Student: The target is an RNA polymerase sigma-70 region 2 domain-containing protein from Planococcaceae.

Target sequence: MTTDERLIIRLSNQEQQSLVDLYDRYSQLLWKISYRAVADDAICEQILRQVFQDVWARPHDFNIGKKLSILLVECCQSKIRLLTMQKSS

Starting binder: SVKELFEKAKAEFESLIETGKITIQSVIDISAFAEYFRFVAERNGEPDTGGQQMRELRKRAVEKLQEMQ

Predicted starting complex, target first:
């Protein structure tokens, strides 16, 4: 069982440490993706908060037959689109 | 300034921990600050002292949450 597979199981069991472990595993990647798209520190911080809010609220959305890294990047890209549309601010 | 933001954030999270008002959202927020301070330190060619302190504070936050269960 991979580290990512264990993380998703732990998240589904509402283990708070799993959120910390997942964040530390992926935060630098997601920040780089966000910052490349939006060179604004405050918006990048908000994107990361929203990604991990979604993971905590709906861990099953991140256990759907794709690699966890891909699902996290897709979520991040969705948040980038939402937070950069200006209409929602 | 970044230093002023760090001190304000640290004080707020310490208060939430001490008063038992810490939540999982707090853990997410501390984590976001930790990555922000790590990025700023990297951009400035400085040690990630702020990010490390936020991750230690997050450890205290998680411990507090587990005690409250």
């Amino acid at each position: 069982m991979t580290t990512d597979e264990r993380l998703i199981i732990r998240l589904s069991n509402q283990e708070q440490q799993s959120l910390v472990d997942l964040y530390d595993r992926y935060s630098q990647l997601l920040w780089k993706i966000s910052y490349r798209a939006v060179a604004d520190d405050a918006i990048c911080e908000q994107i990361l908060r929203q990604v991990f809010q979604d993971v905590w609220a709906r861990p099953h959305d991140f256990n759907i037959g794709k690699k966890l890294s891909i699902l996290l990047v897709e979520c991040c890209q969705s948040k980038i689109r939402l937070l950069t549309m200006q209409k929602s601010s | 300034s970044v230093k002023e933001l760090f001190e304000k954030a640290k004080a707020e999270f310490e208060s939430l921990i001490e008063t038992g008002k810490i939540t999982i959202q707090s853990v997410i927020d501390i984590s976001a600050f930790a990555e922000y301070f790590r990025f700023v330190a990297e951009r400035n060619g400085e040690p990630d002292t702020g990010g490390q302190q936020m991750r230690e504070l997050r450890k205290r936050a998680v411990e507090k949450l587990q005690e409250m269960q």

Every structure and effect on binding here comes from computation, not measurement. What does S31→T do in the binder?

Tutor: Computed binding goes down sharply. Both serine and threonine rest against target Y23, so the contacts don't explain the drop. Threonine's branched side chain may fit this helical position poorly.

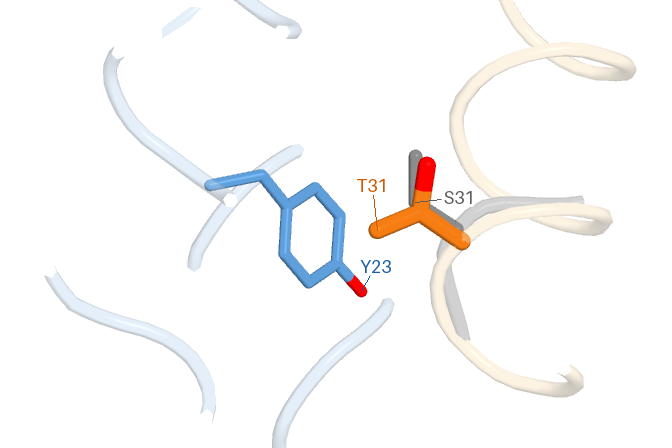
S31→T beside target Y23, with the old side chain gray, the new one orange and target residues blue. Here and below, any dashes link polar atoms that lie close in one sampled model; the discussion ignores those that don't recur across predictions.

Student: What about S31→N + R58→P?

Tutor: The calculation strongly disfavors it. In the parent, binder S31 touches target Y23, while R58 in helix 3 lies against target V20 and forms a salt bridge with D24. The variant cannot be placed reliably. Proline removes a charge and may disrupt the helix, but either replacement could be responsible.

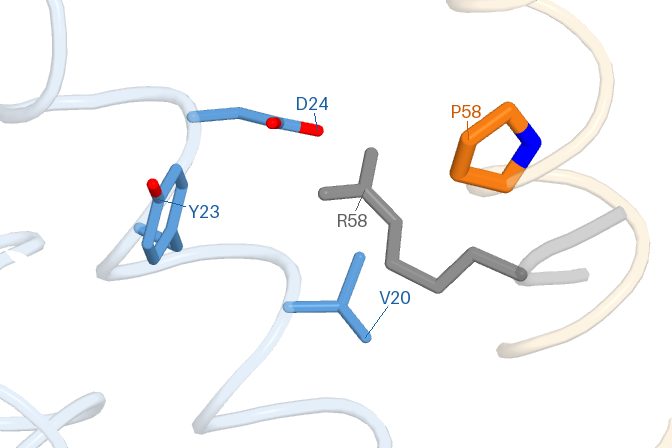
R58→P near target V20, Y23 and D24, with the variant laid onto the parent's pose.

Student: And V27→W + R43→Y?

Tutor: This pair is predicted to destabilize the complex greatly. Binder V27 only grazes target L19 and V20, and R43 pairs with target D41. No dependable binding mode emerges afterward. Tryptophan may be too bulky, and tyrosine cannot keep the salt bridge.

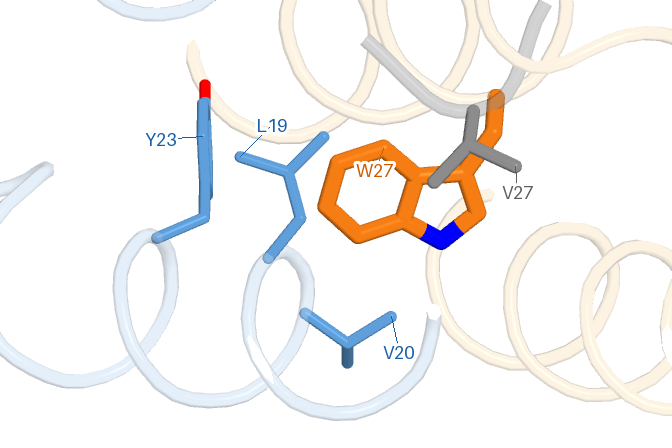
V27→W with target L19, V20 and Y23.

Student: How does I28→M + F33→Y fare?

Tutor: Computed binding goes down. Binder I28 sits against target L19, R49 and Q53. Methionine leaves R49 and reaches Y23, F52 and W56, gaining a backbone hydrogen bond to Y23 as binder A32 loses its own. Either ring at binder position 33 just brushes target E45. Touching more residues need not mean fitting better.

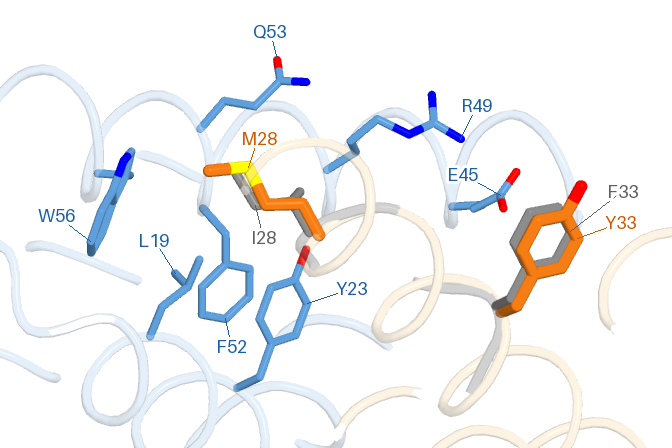
I28→M + F33→Y among target L19, Y23, E45, R49, F52, Q53 and W56.

Student: What happens with I24→Y?

Tutor: It is heavily disfavored. Binder I24 nestles against target Q16, L19 and W56, whereas tyrosine misses L19. Binder V27 picks up that contact, but A32 loses its links to target Y23 and E45, suggesting that the larger ring disturbs how helix 2 sits.

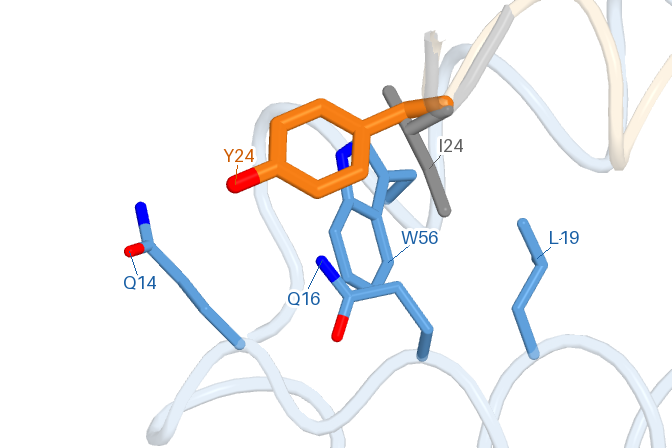
I24→Y with target Q14, Q16, L19 and W56.

Student: And E35→H?

Tutor: Computed binding goes up, and this variant becomes the parent. Binder E35 hydrogen-bonds to target S27 and touches Q28, W31 and L48, while histidine keeps only W31. Binder Y36 and R38 also lose contacts. Removing a negative charge from partly nonpolar surroundings may outweigh those losses, though the contacts alone don't establish that.

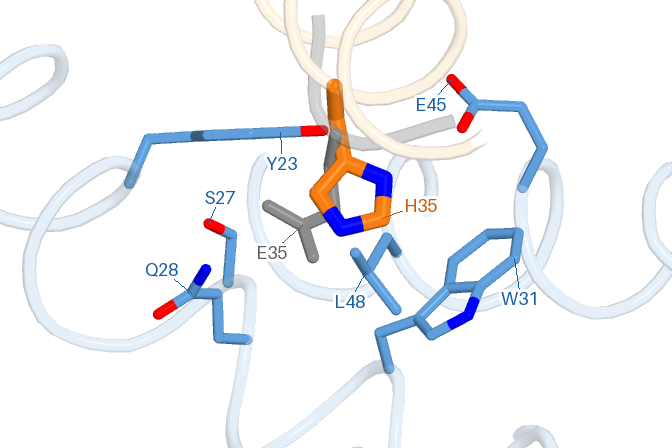
E35→H with target S27, Q28, W31 and L48.

Student: What does A32→Q do to that parent?

Tutor: Predicted binding is about the same, so alanine stays. It touches target E45 and R49, while glutamine touches Y23 and E45 and hydrogen-bonds to the E45 backbone. Binder Q25 gains target R49, but H35 loses target W31, so the changes may cancel.

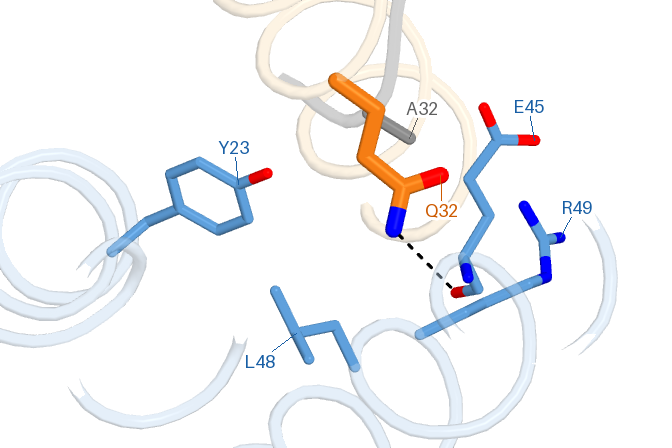
A32→Q with target Y23, E45, L48 and R49.

Student: How about reversing a charge with R38→E?

Tutor: The calculation is essentially indifferent, and the parent keeps arginine. Both side chains merely skim target Q28, which probably explains why the charge matters so little.

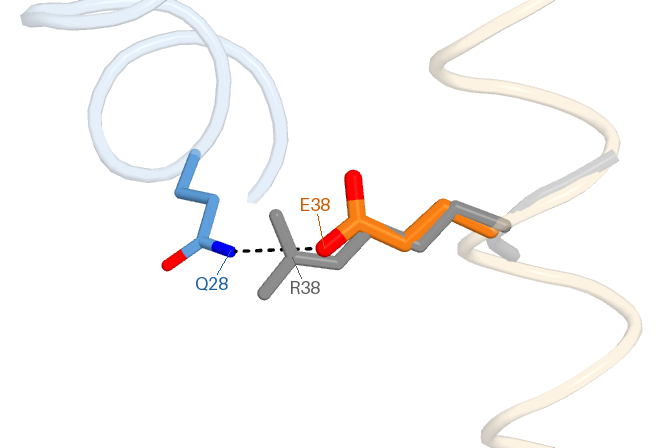
R38→E beside target Q28.

Student: And keeping a charge with R58→K?

Tutor: Computed binding falls steeply. Arginine lies on target V20 and pairs with D24, whereas the lysine variant has no trustworthy placement. Positive charge alone seems insufficient here. Arginine's reach and its flat, hydrogen-bonding tip may both matter.

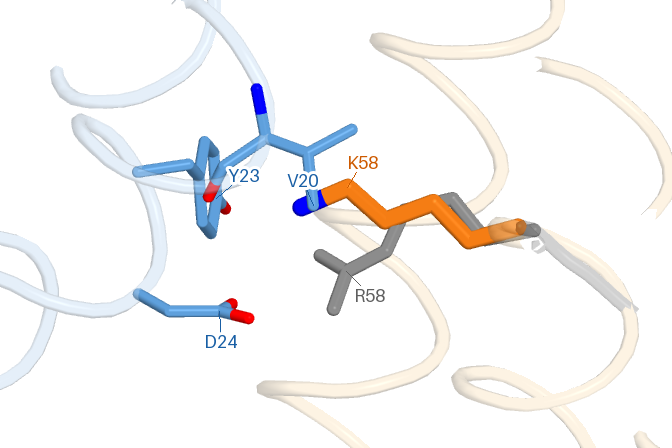
R58→K near target V20, Y23 and D24, with the variant superimposed on the parent's pose.

Student: What comes of I28→S + L65→N?

Tutor: A large destabilization is predicted. In the parent, I28 meets target L19, R49 and Q53, and L65 lightly touches target Q16. The variant's position on the target is uncertain. Both replacements trade nonpolar surface for polar groups, a plausible cost that cannot be assigned to either alone.

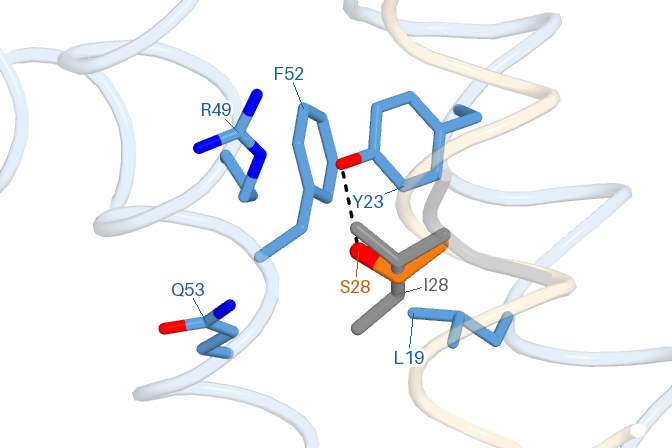
I28→S with target L19, Y23, R49, F52 and Q53.

Student: What about F39→Y?

Tutor: The calculation favors it, so Y39 joins H35 in the parent. Both phenylalanine and tyrosine lean on target W31, leaving the gain unexplained by contacts. The hydroxyl may suit a partly exposed site while the ring preserves the packing.

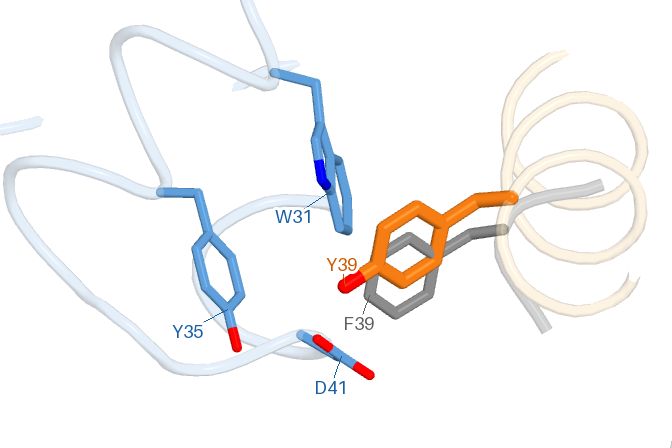
F39→Y with target W31, Y35 and D41.

Student: How does H35→S do?

Tutor: Computed binding goes far down. In this parent, histidine rests against target S27 and W31. Serine hydrogen-bonds to S27 and makes a backbone hydrogen bond with target Q28, but leaves W31. Binder Y36 and R38 gain contacts, apparently without making up for the altered fit.

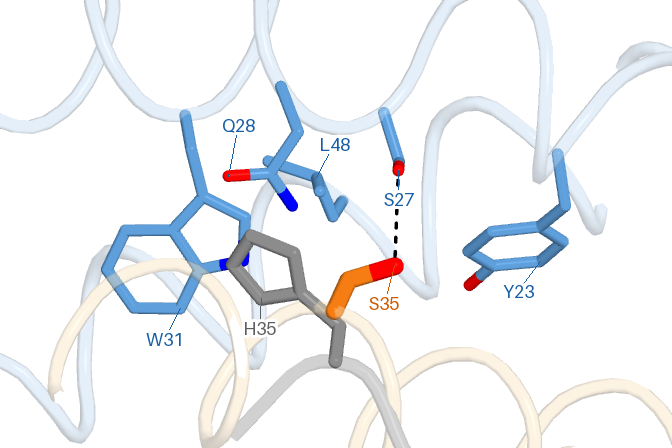
H35→S with target Y23, S27, Q28, W31 and L48.

Student: And F33→S + H35→S?

Tutor: Together they are predicted to stabilize the complex, and both enter the parent. Binder S35 gives up histidine's contact with target S27, but keeps W31 and hydrogen-bonds to Y23. Binder I28 gains target F52, Y39 gains target Q28, and S31 adds a backbone hydrogen bond to target Y23, although A32 loses target R49.

Since H35→S alone is disfavored, F33→S makes the difference in this setting. Yet position 33 hardly reaches the target, grazing R49 before and E45 after. Its effect is probably indirect, perhaps letting helix 2 settle differently.

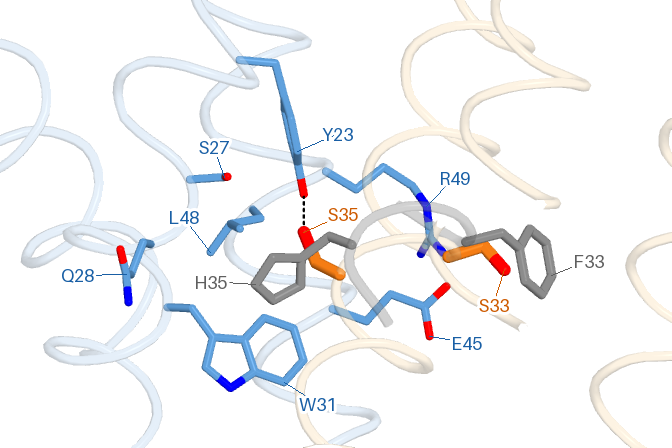
F33→S + H35→S with target Y23, S27, Q28, W31, E45 and R49.

Student: What does R43→K change?

Tutor: Computed binding holds roughly level, and R43 stays. Lysine keeps the salt bridge to target D41 but loses arginine's packing and hydrogen bond with target Y35. Binder Q69 also loses its hydrogen bond to target Q16. Unlike at position 58, keeping the charge appears to be enough.

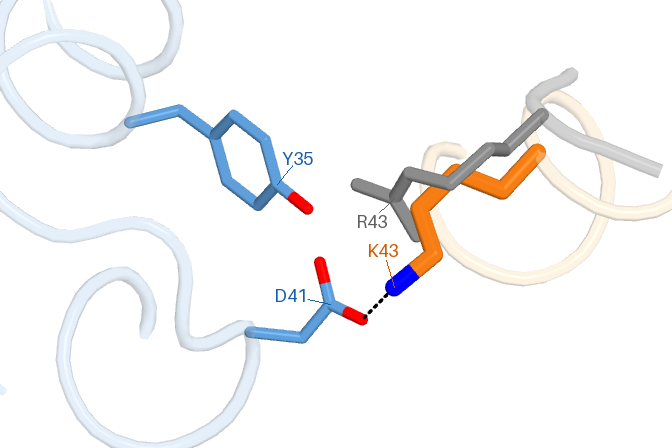
R43→K with target Y35 and D41.

Student: And I28→R + Y39→R?

Tutor: That variant is strongly disfavored. The binder adopts a different pose, with position 28 leaving target L19, R49, F52 and Q53 for S27 and Q28. Binder position 39 loses target Q28 and W31 and finds no lasting partner. Charged side chains probably suit these packing sites poorly, though their separate effects are unknown.

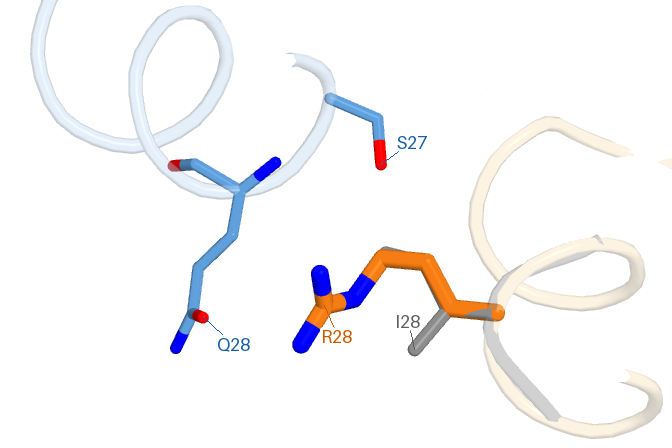
I28→R near target S27 and Q28, with the parent binder laid onto the new pose.

Student: What about S35→H + Y36→F?

Tutor: Computed binding goes down, so the parent stands. Histidine keeps target W31 but loses serine's hydrogen bond to Y23. Binder Y36 lies against target D41, A42 and E45, while phenylalanine scarcely reaches E45. Binder S31, Y39 and V40 lose interactions too. Either missing hydroxyl could contribute, as could histidine's bulk.

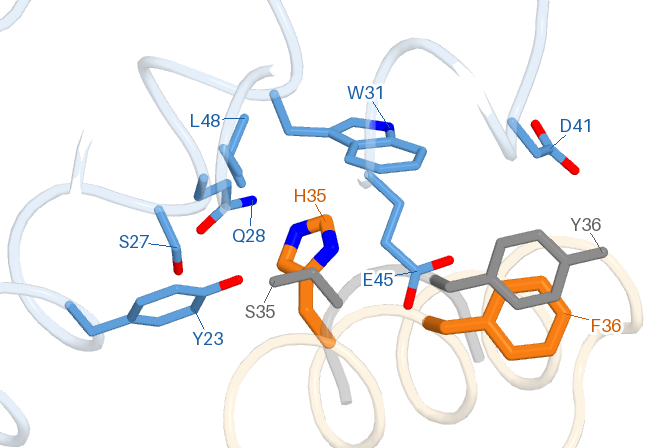
S35→H + Y36→F with target Y23, W31, D41 and E45.

Student: Which design ranks highest overall?

Tutor: The one carrying F33→S + E35→S + F39→Y relative to the start. Its computed binding is far stronger than the starting binder's, and its interface is predicted with confidence.

Final binder: SVKELFEKAKAEFESLIETGKITIQSVIDISASASYFRYVAERNGEPDTGGQQMRELRKRAVEKLQEMQ

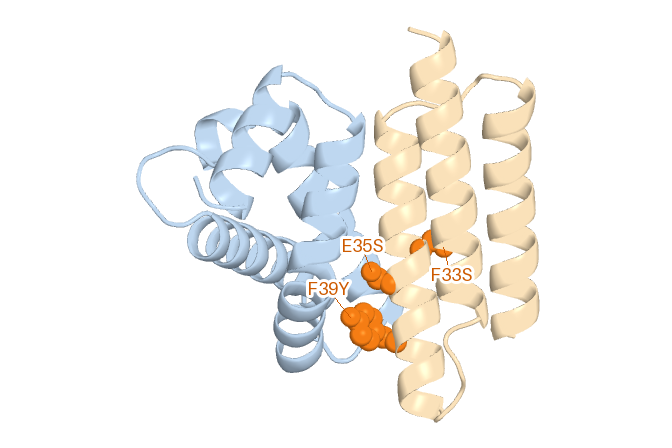
The whole final complex, with the target pale blue, the binder pale orange and side chains that differ from the start as orange spheres.

Student: So what does this target want from a binder?

Tutor: The predictions favor an interface carried mainly by helix 2. Isoleucines at binder positions 24 and 28 cover the nonpolar patch around target L19, F52 and W56. Beside them, binder Q25 hydrogen-bonds to target Q53 and D29 pairs with target R49, though no variant tests either. Small serines at 31 and 35 engage target Y23, with S35 favored only alongside S33. Tyrosine at 39 lies on target W31, and tyrosine at 36 meets target D41, A42 and E45.

Two acidic target residues take positive partners. D41 accepts arginine or lysine at binder position 43, while the D24 site favors arginine at 58 in helix 3.

The calculation argues against tyrosine at 24, threonine at 31 and lysine at 58. It also disfavors every variant that replaces I28, as well as those with tryptophan at 27, phenylalanine at 36, arginine at 39 or proline at 58, although that evidence comes only from paired replacements.